# Mutating an antibody Fv against a bacterial glycosyltransferase

The surface covered by the antibody is a helix carrying both charged and hydrophobic side chains, together with the loop and strand that follow it. It belongs to a bacterial family 2 glycosyltransferase, of which this sequence may be a single domain. All structures and binding outcomes described here are computational predictions, not experimental measurements.

Target: MKENTLVSIIVPVYNAERFLSRCIESILYQTYTNFELLLVDDGSTDESGRICDEYSLKDARIKVYHKPNGGVSSARNYGLLKIGGGI

Starting Fv: VH: QVQLVESGGGVVQPGRSLRLSCAASGFTFDDDLMHWVRQAPGKGLEWVALILRNGRLKYYSDSVKGRFTISRDNSKNTLYLQLKSLRPDDTAVYYCVGSEPTGSRHALDHWGQGTLVTVSS VL: DIQMTQSPSSLSASIGDRVTITCRASRHNGVALNWYQHKPGRAPKLLIYETSNLHAGVPSRFSGSGSGTDFTFTISSLQPEDFATYYCQQFWNGKLAFGGGTKVDIK

Predicted starting complex, target first:
């Protein structure tokens, strides 16, 4: 009954424009495919937010949230509130 | 509740230009991905263009690329479509379309009622 | 460009019938296949997003399934308000494509 459990992957993003594409691509090409990838843009001032948005247009498993900068723990907690299509 | 109201449709001659507007209301709409979708008489739905919330990212269908320009003014909560070099096969009802601010930007869950553009001699 | 082959183009059915519509995508990329209902004089309405998820307020008689390039939309027991045209839709690389539509008429 639970072999196909949705896995939620939360990636906090802050000013990571140089690395972000490789990080996203490495997750998309894993053998386990039943996941959602939550990119939480923690108020980036570089191109990170735009890169997140572009990827959300490429793959439906990618979901993007933009929030004011609050640090990695704040971004991770924000993502936890959004997981699994929860209430 | 998000509401979308299109305007600016009408009858124009081939080769002319027209500007469509879409007035949006609702707090969630400022961050949404916006689209134009059209339906020619007797035909199915055809996606036309999209624009991201900051206006920097725009995509067009091949049928309109180079002729149509999508834009938005977030201070006025308004989406625009500039139609240039109009052809008879651009005749359609044009819908303004948006997504809720969930994380899912590929589902088209808010639609206006449409505005008719007729291109004929 | 993405091409969507939707079948049948039309069908006739009676109230209570099970209706099945199929959609084949030209590219295998993700699971972003959505289904819409469109009634004359009305704006289209989202029914199912990401292959199988019911949009808020959509009755449970509607369902979707599929993977890869082959997708199915089902109405388990057709109701009077379900006579409409149904469209599948996919996105890839910033572009969206609709299927040709399936008109569901009263038999």

Numbering is sequential along each chain. Antibody residues are marked VH or VL, and unmarked residues belong to the target. Initially, VH Leu52, Leu57 and Tyr59 lie against the helix at Asp53, Glu54 and Leu57, while VH Arg53 and Arg105 form salt bridges with Asp53. Each candidate is built from, and compared with, the best design so far, called the template.

## Valine at VL 29, asparagine at VL 31

Valine in place of VL Asn29, with asparagine in place of VL Val31, is expected to enhance affinity. These CDR-L1 positions previously offered little beyond a glancing contact with Ala60. Now the valine packs against Ala60, while the asparagine rests on Leu6 and hydrogen-bonds to Lys63. Either pairing, nonpolar or polar, could account for the gain. This candidate becomes the template.

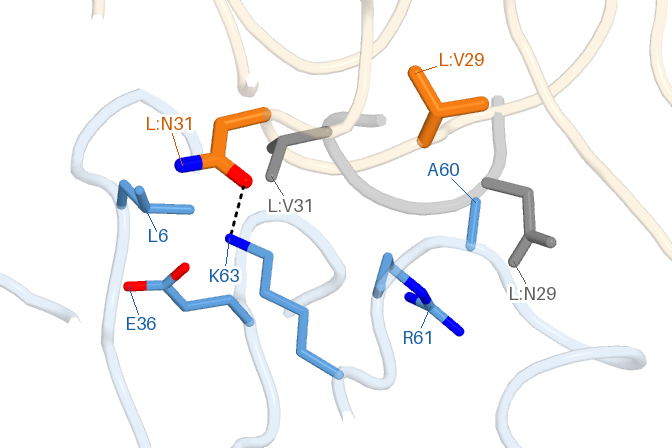
VL Val29 and Asn31 near target Leu6, Ala60 and Lys63, with old side chains gray, new ones orange and target residues blue. Dashes in these pictures mark polar contacts in a single prediction; the text counts only contacts that most of the models share.

## Valine at VH 103, aspartate at VL 30

Valine in place of VH Gly103 and aspartate in place of VL Gly30 are predicted to impair binding. The first glycine has no steady contact, and the second only skirts Asn34, Phe35 and Arg61. The candidate cannot be placed reliably, so contacts offer no explanation.

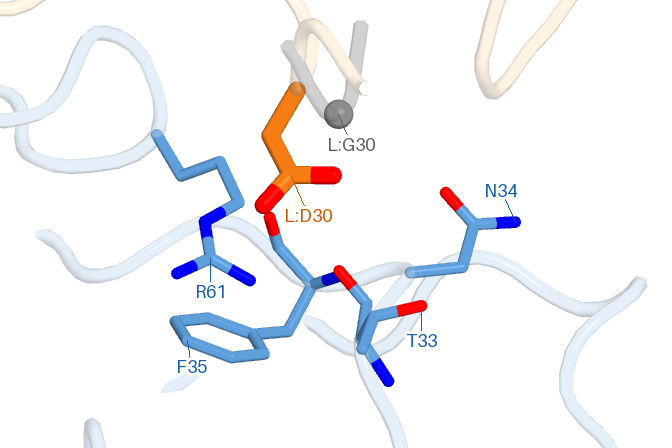
VL Asp30 overlaid on the template pose beside target Asn34, Phe35 and Arg61.

## Asparagine at VH 52, aspartate and leucine at VL 93 and 94

With asparagine in place of VH Leu52, aspartate in place of VL Asn93 and leucine in place of VL Gly94, predicted affinity falls sharply. No dependable pose emerges. In the template, the leucine packs on Asp53 and the CDR-L3 pair forms main-chain hydrogen bonds at Leu57 and Lys58; either arrangement may be disturbed.

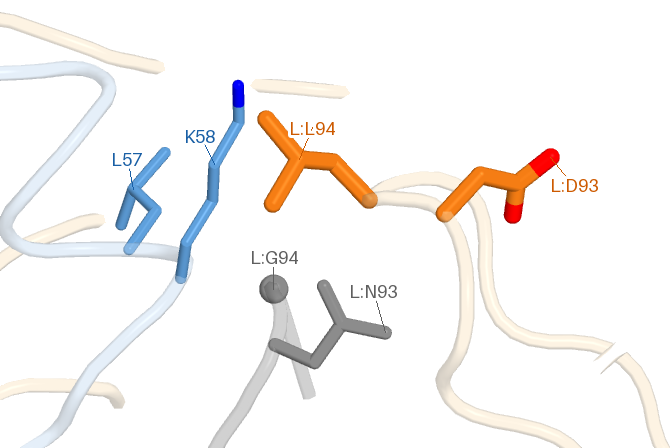
VL Asp93 and Leu94 with target Leu57 and Lys58.

## Tyrosine at VH 104, lysine at VL 53

Tyrosine in place of VH Ser104, together with lysine in place of VL Asn53, is predicted to be strongly beneficial. Neither original residue engages the target steadily. The tyrosine packs on Lys63, whose long aliphatic stem suits an aromatic ring, and the lysine reaches Gly85 and hydrogen-bonds to the Lys82 backbone. Longer side chains apparently widen the interface, and both are retained.

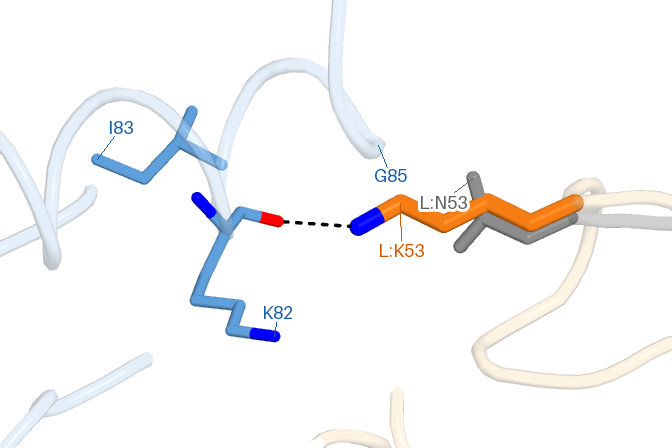
VL Lys53 beside target Lys82, Ile83 and Gly85.

## Glutamate at VH 102, leucine at VL 91

Glutamate in place of VH Thr102 and leucine in place of VL Phe91 are expected to reduce affinity greatly. The leucine still packs on Leu57, but the glutamate exchanges a backbone bond to Lys82 for contacts with Tyr65 and Tyr78. VH Tyr104 also leaves Lys63 and VL Lys53 releases Lys82, losses that probably outweigh the new contacts.

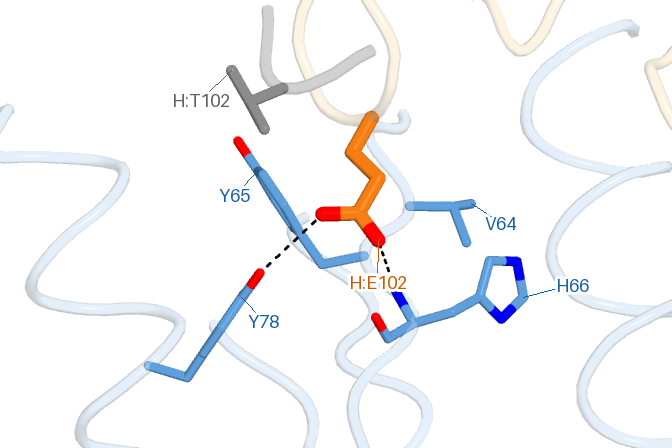
VH Glu102 near target Tyr65 and Tyr78, with the template overlaid.

## Threonine at VH 52, asparagine at VL 92

Combining threonine in place of VH Leu52 with asparagine in place of VL Trp92 is predicted to be highly deleterious. The old residues pack on Asp53 and Asp59, respectively, whereas their smaller replacements merely graze the target. VH Leu57 also loses Asp53 and Leu57, suggesting a looser hold on the helix.

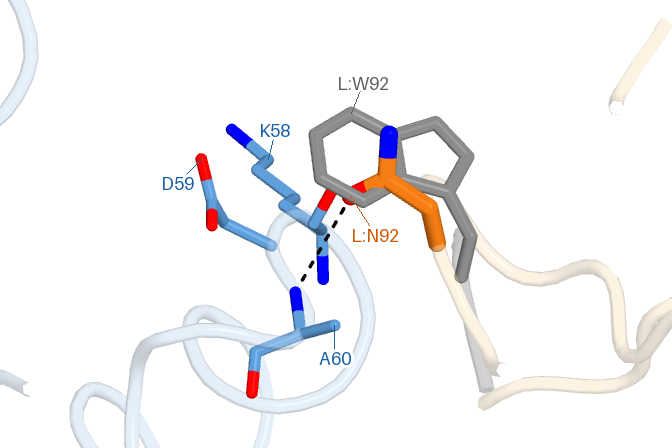
VL Asn92 near target Lys58, Asp59 and Ala60.

## Lysine and tyrosine at VL 92 and 93

Lysine in place of VL Trp92, with tyrosine in place of VL Asn93, is predicted to impair binding severely. The template packs on Asp59 and bonds to the main chain here. Although lysine might complement that aspartate, the candidate has no trustworthy pose, leaving the cause unresolved.

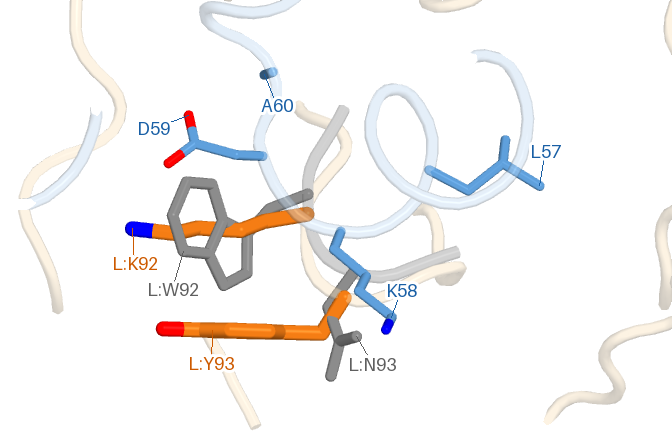
VL Lys92 and Tyr93 with target Leu57 through Ala60.

## Arginine at VH 106, tyrosine at VL 94

A large loss of affinity is expected from arginine in place of VH His106 and tyrosine in place of VL Gly94. The arginine bonds to the backbone at Ala60 and Ile62, whereas histidine bonds at Ser56. The tyrosine keeps the main-chain bond to Leu57 and adds packing. However, VH Leu52 and Leu57 both lose Asp53, so the added bulk may displace CDR-H2.

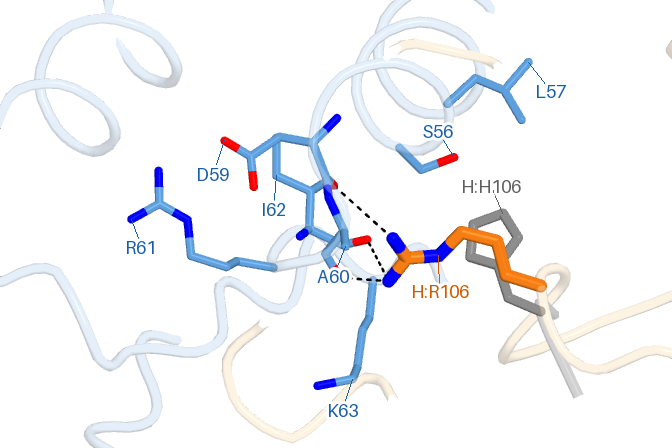
VH Arg106 near target Ser56, Ala60 and Ile62.

## Alanine, leucine and asparagine at VL 51, 91 and 92

Alanine in place of VL Thr51, leucine in place of VL Phe91 and asparagine in place of VL Trp92 together are predicted to improve binding. VL position 51 remains without steady contact, and the leucine preserves packing on Leu57. The asparagine trades packing on Asp59 for packing and a backbone hydrogen bond at Ala60, while VL His28 gains Thr33.

Both CDR-L3 mutations appeared earlier in unfavorable candidates with different partners, a reminder that a combination's result cannot be assigned to each member. All three enter the template.

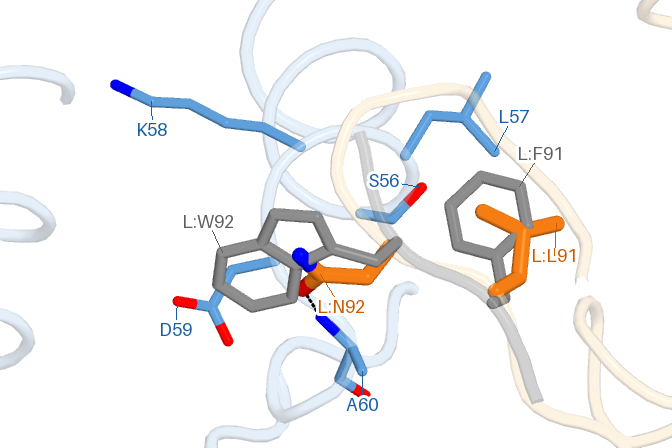
VL Leu91 and Asn92 beside target Leu57, Asp59 and Ala60.

## Isoleucine at VL 32 and 92, leucine at VL 94

Isoleucine in place of both VL Ala32 and VL Asn92, plus leucine in place of VL Gly94, is expected to reduce affinity markedly. The pose becomes uncertain. Branched side chains may crowd the space around Ala60, where the alanine and asparagine both pack, and isoleucine has no side-chain hydrogen-bond donor.

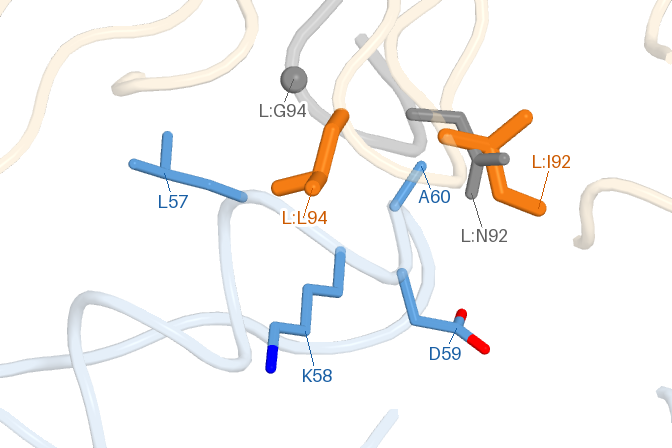
VL Ile92 and Leu94 with target Leu57 through Ala60.

## Asparagine at VH 52, phenylalanine and glutamate at VL 92 and 93

Predicted binding suffers greatly with asparagine in place of VH Leu52, phenylalanine in place of VL Asn92 and glutamate in place of VL Asn93. The first loses Asp53, the second loses Ala60, and the third keeps its main-chain bond to Lys58 but not Leu57. The helix and loop thus appear to loosen together.

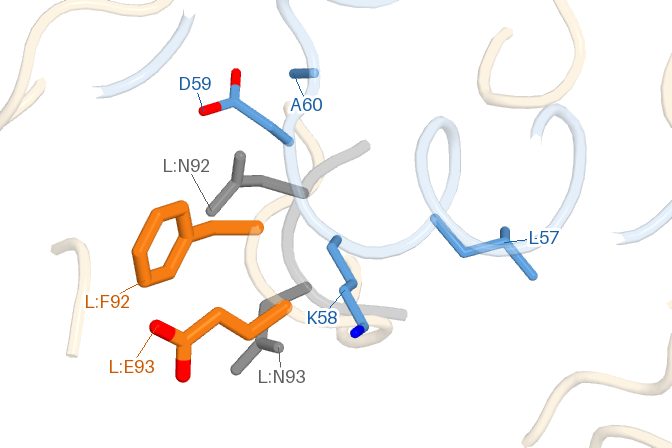
VL Phe92 and Glu93 near target Leu57, Lys58 and Ala60.

## Alanine and glutamine at VH 33 and 56, proline at VL 30

Alanine in place of VH Leu33, glutamine in place of VH Arg56 and proline in place of VL Gly30 are predicted to be strongly deleterious. Glutamine removes a positive charge beside Arg50, and proline packs on Arg61. Yet alanine gives up the leucine's contact with Leu57 and the pose shifts, apparently outweighing those local gains.

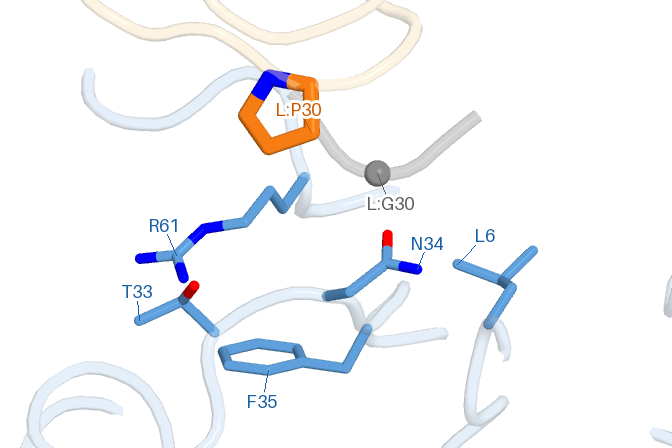
VL Pro30 near target Asn34, Phe35 and Arg61.

## Tyrosine at VH 33, arginine and methionine at VL 50 and 94

Affinity is expected to drop steeply with tyrosine in place of VH Leu33, arginine in place of VL Glu50 and methionine in place of VL Gly94. Tyrosine exchanges Leu57 packing for a hydrogen bond to Asp53, and methionine adds packing at Leu57 and Lys58. The charge reversal gains a salt bridge with Glu36 but turns the one with Lys63 into likely repulsion. VH Arg105 also loses its bridge to Asp53.

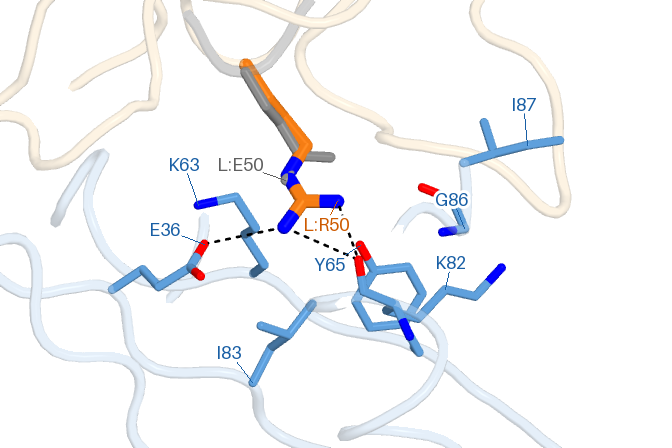
VL Arg50 near target Glu36, Lys63 and Lys82.

## Aspartate and isoleucine at VH 52 and 57, aspartate at VL 50

Aspartate in place of VH Leu52, isoleucine in place of VH Leu57 and aspartate in place of VL Glu50 are predicted to impair binding. Both VH positions lose Asp53, an unpromising neighbor for another carboxylate. The shorter VL acid keeps the Lys63 salt bridge but no longer packs against that lysine.

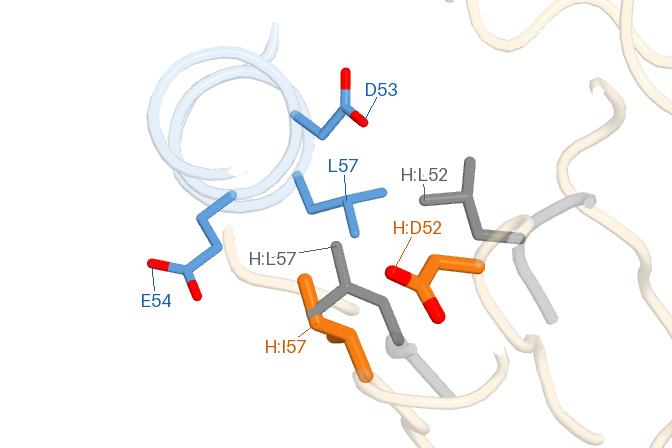
VH Asp52 and Ile57 beside target Asp53, Glu54 and Leu57.

## Asparagine at VH 103, tyrosine at VL 91

Asparagine in place of VH Gly103, with tyrosine in place of VL Leu91, is expected to reduce affinity substantially. A faint contact with Tyr65 disappears, while packing on Leu57 persists. VH Arg105 loses its Ser56 hydrogen bond and VL Asn92 its Ala60 packing, though these changes hardly explain so large an effect.

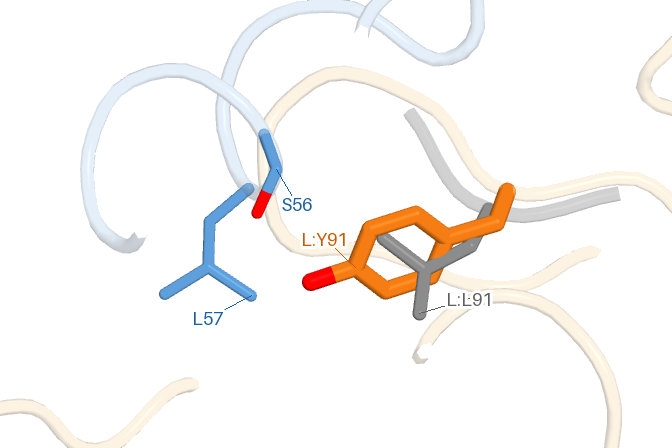
VL Tyr91 near target Ser56 and Leu57.

## Leucine at VL 29, proline at VL 32

Leucine in place of VL Val29 and proline in place of VL Ala32 are predicted to be very deleterious. Both original residues pack on Ala60, and the candidate yields no reliable pose. Extra bulk or a constrained backbone may spoil the fit of CDR-L1.

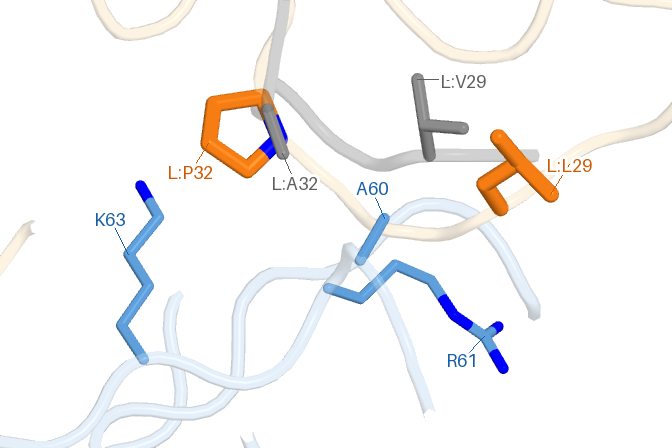
VL Leu29 and Pro32 overlaid on the template pose near target Ala60, Arg61 and Lys63.

## Glutamate and lysine at VH 102 and 103

With glutamate in place of VH Thr102 and lysine in place of VH Gly103, binding is predicted to be far weaker. The glutamate leaves Lys82 for Tyr65 and the His66 backbone, while the lysine finds no steady partner. VH Tyr104 loses Lys63, and VH Arg105 approaches that like charge, suggesting an unfavorable rearrangement of CDR-H3.

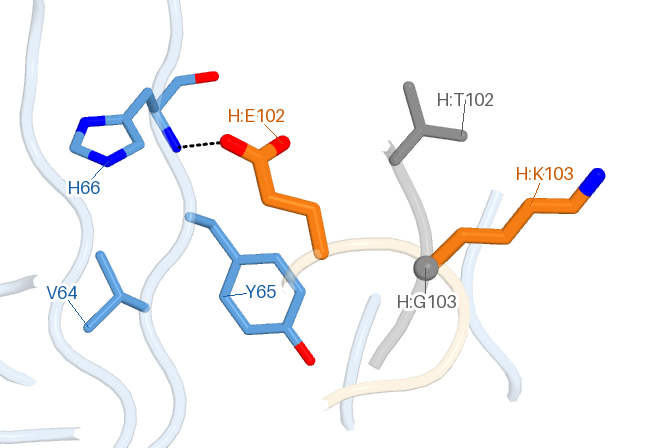
VH Glu102 and Lys103 near target Tyr65 and His66, with the template overlaid.

## Phenylalanine at VH 52, arginine at VL 91

Phenylalanine in place of VH Leu52 and arginine in place of VL Leu91 are expected to reduce affinity considerably. The ring keeps Asp53 and adds Leu57, but arginine replaces nonpolar packing on Leu57 with a bond to the Ser56 backbone. CDR-H3 contacts with Lys63 and Lys82 also disappear, so the disturbance seems to spread.

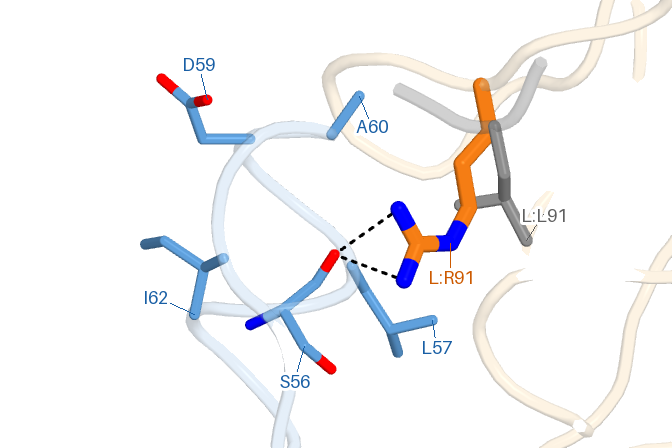
VL Arg91 near target Ser56, Leu57 and Ala60.

## The resulting design

The best design carries VH Tyr104 and VL Val29, Asn31, Ala51, Lys53, Leu91 and Asn92. It has a confidently modelled interface and is predicted to bind far better than the starting Fv.

Final Fv: VH: QVQLVESGGGVVQPGRSLRLSCAASGFTFDDDLMHWVRQAPGKGLEWVALILRNGRLKYYSDSVKGRFTISRDNSKNTLYLQLKSLRPDDTAVYYCVGSEPTGYRHALDHWGQGTLVTVSS VL: DIQMTQSPSSLSASIGDRVTITCRASRHVGNALNWYQHKPGRAPKLLIYEASKLHAGVPSRFSGSGSGTDFTFTISSLQPEDFATYYCQQLNNGKLAFGGGTKVDIK

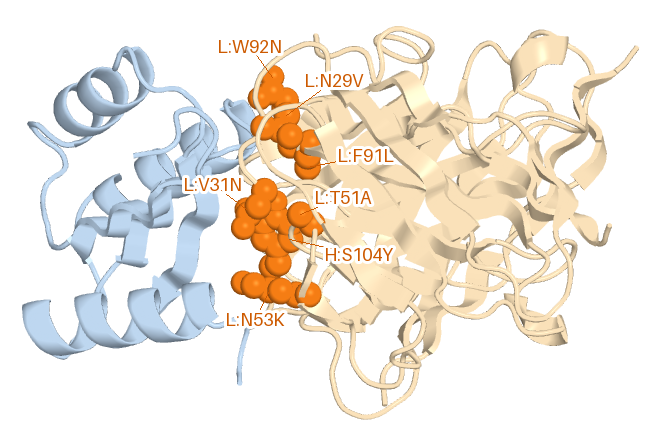
The final complex, with the target pale blue, the Fv pale orange and mutated side chains as orange spheres.

## What the target wants from a binder

On the helix, the predictions favor nonpolar packing around Leu57 and Asp53, supplied by VH Leu33, Leu52, Leu57 and Tyr59 and VL Leu91, with VH Arg105 pairing with Asp53. At the helix end and adjoining loop, they favor main-chain bonds from VL Asn93 and Gly94 and compact residues around Ala60: VL Val29, Ala32 and Asn92. Lys63 suits a combination of aromatic, amide and acidic partners in VH Tyr104, VL Asn31 and VL Glu50, while VL Lys53 extends the interface to Lys82.

The predictions disfavor candidates that replace VH Leu52, lengthen VH Thr102 to glutamate, add side chains at VH Gly103, VL Gly30 or VL Gly94, or bring positive charge near Lys63. Because mutations were always combined, these are patterns and not isolated effects. New contacts generally fail to pay when they come at the cost of existing ones on the helix or Lys63.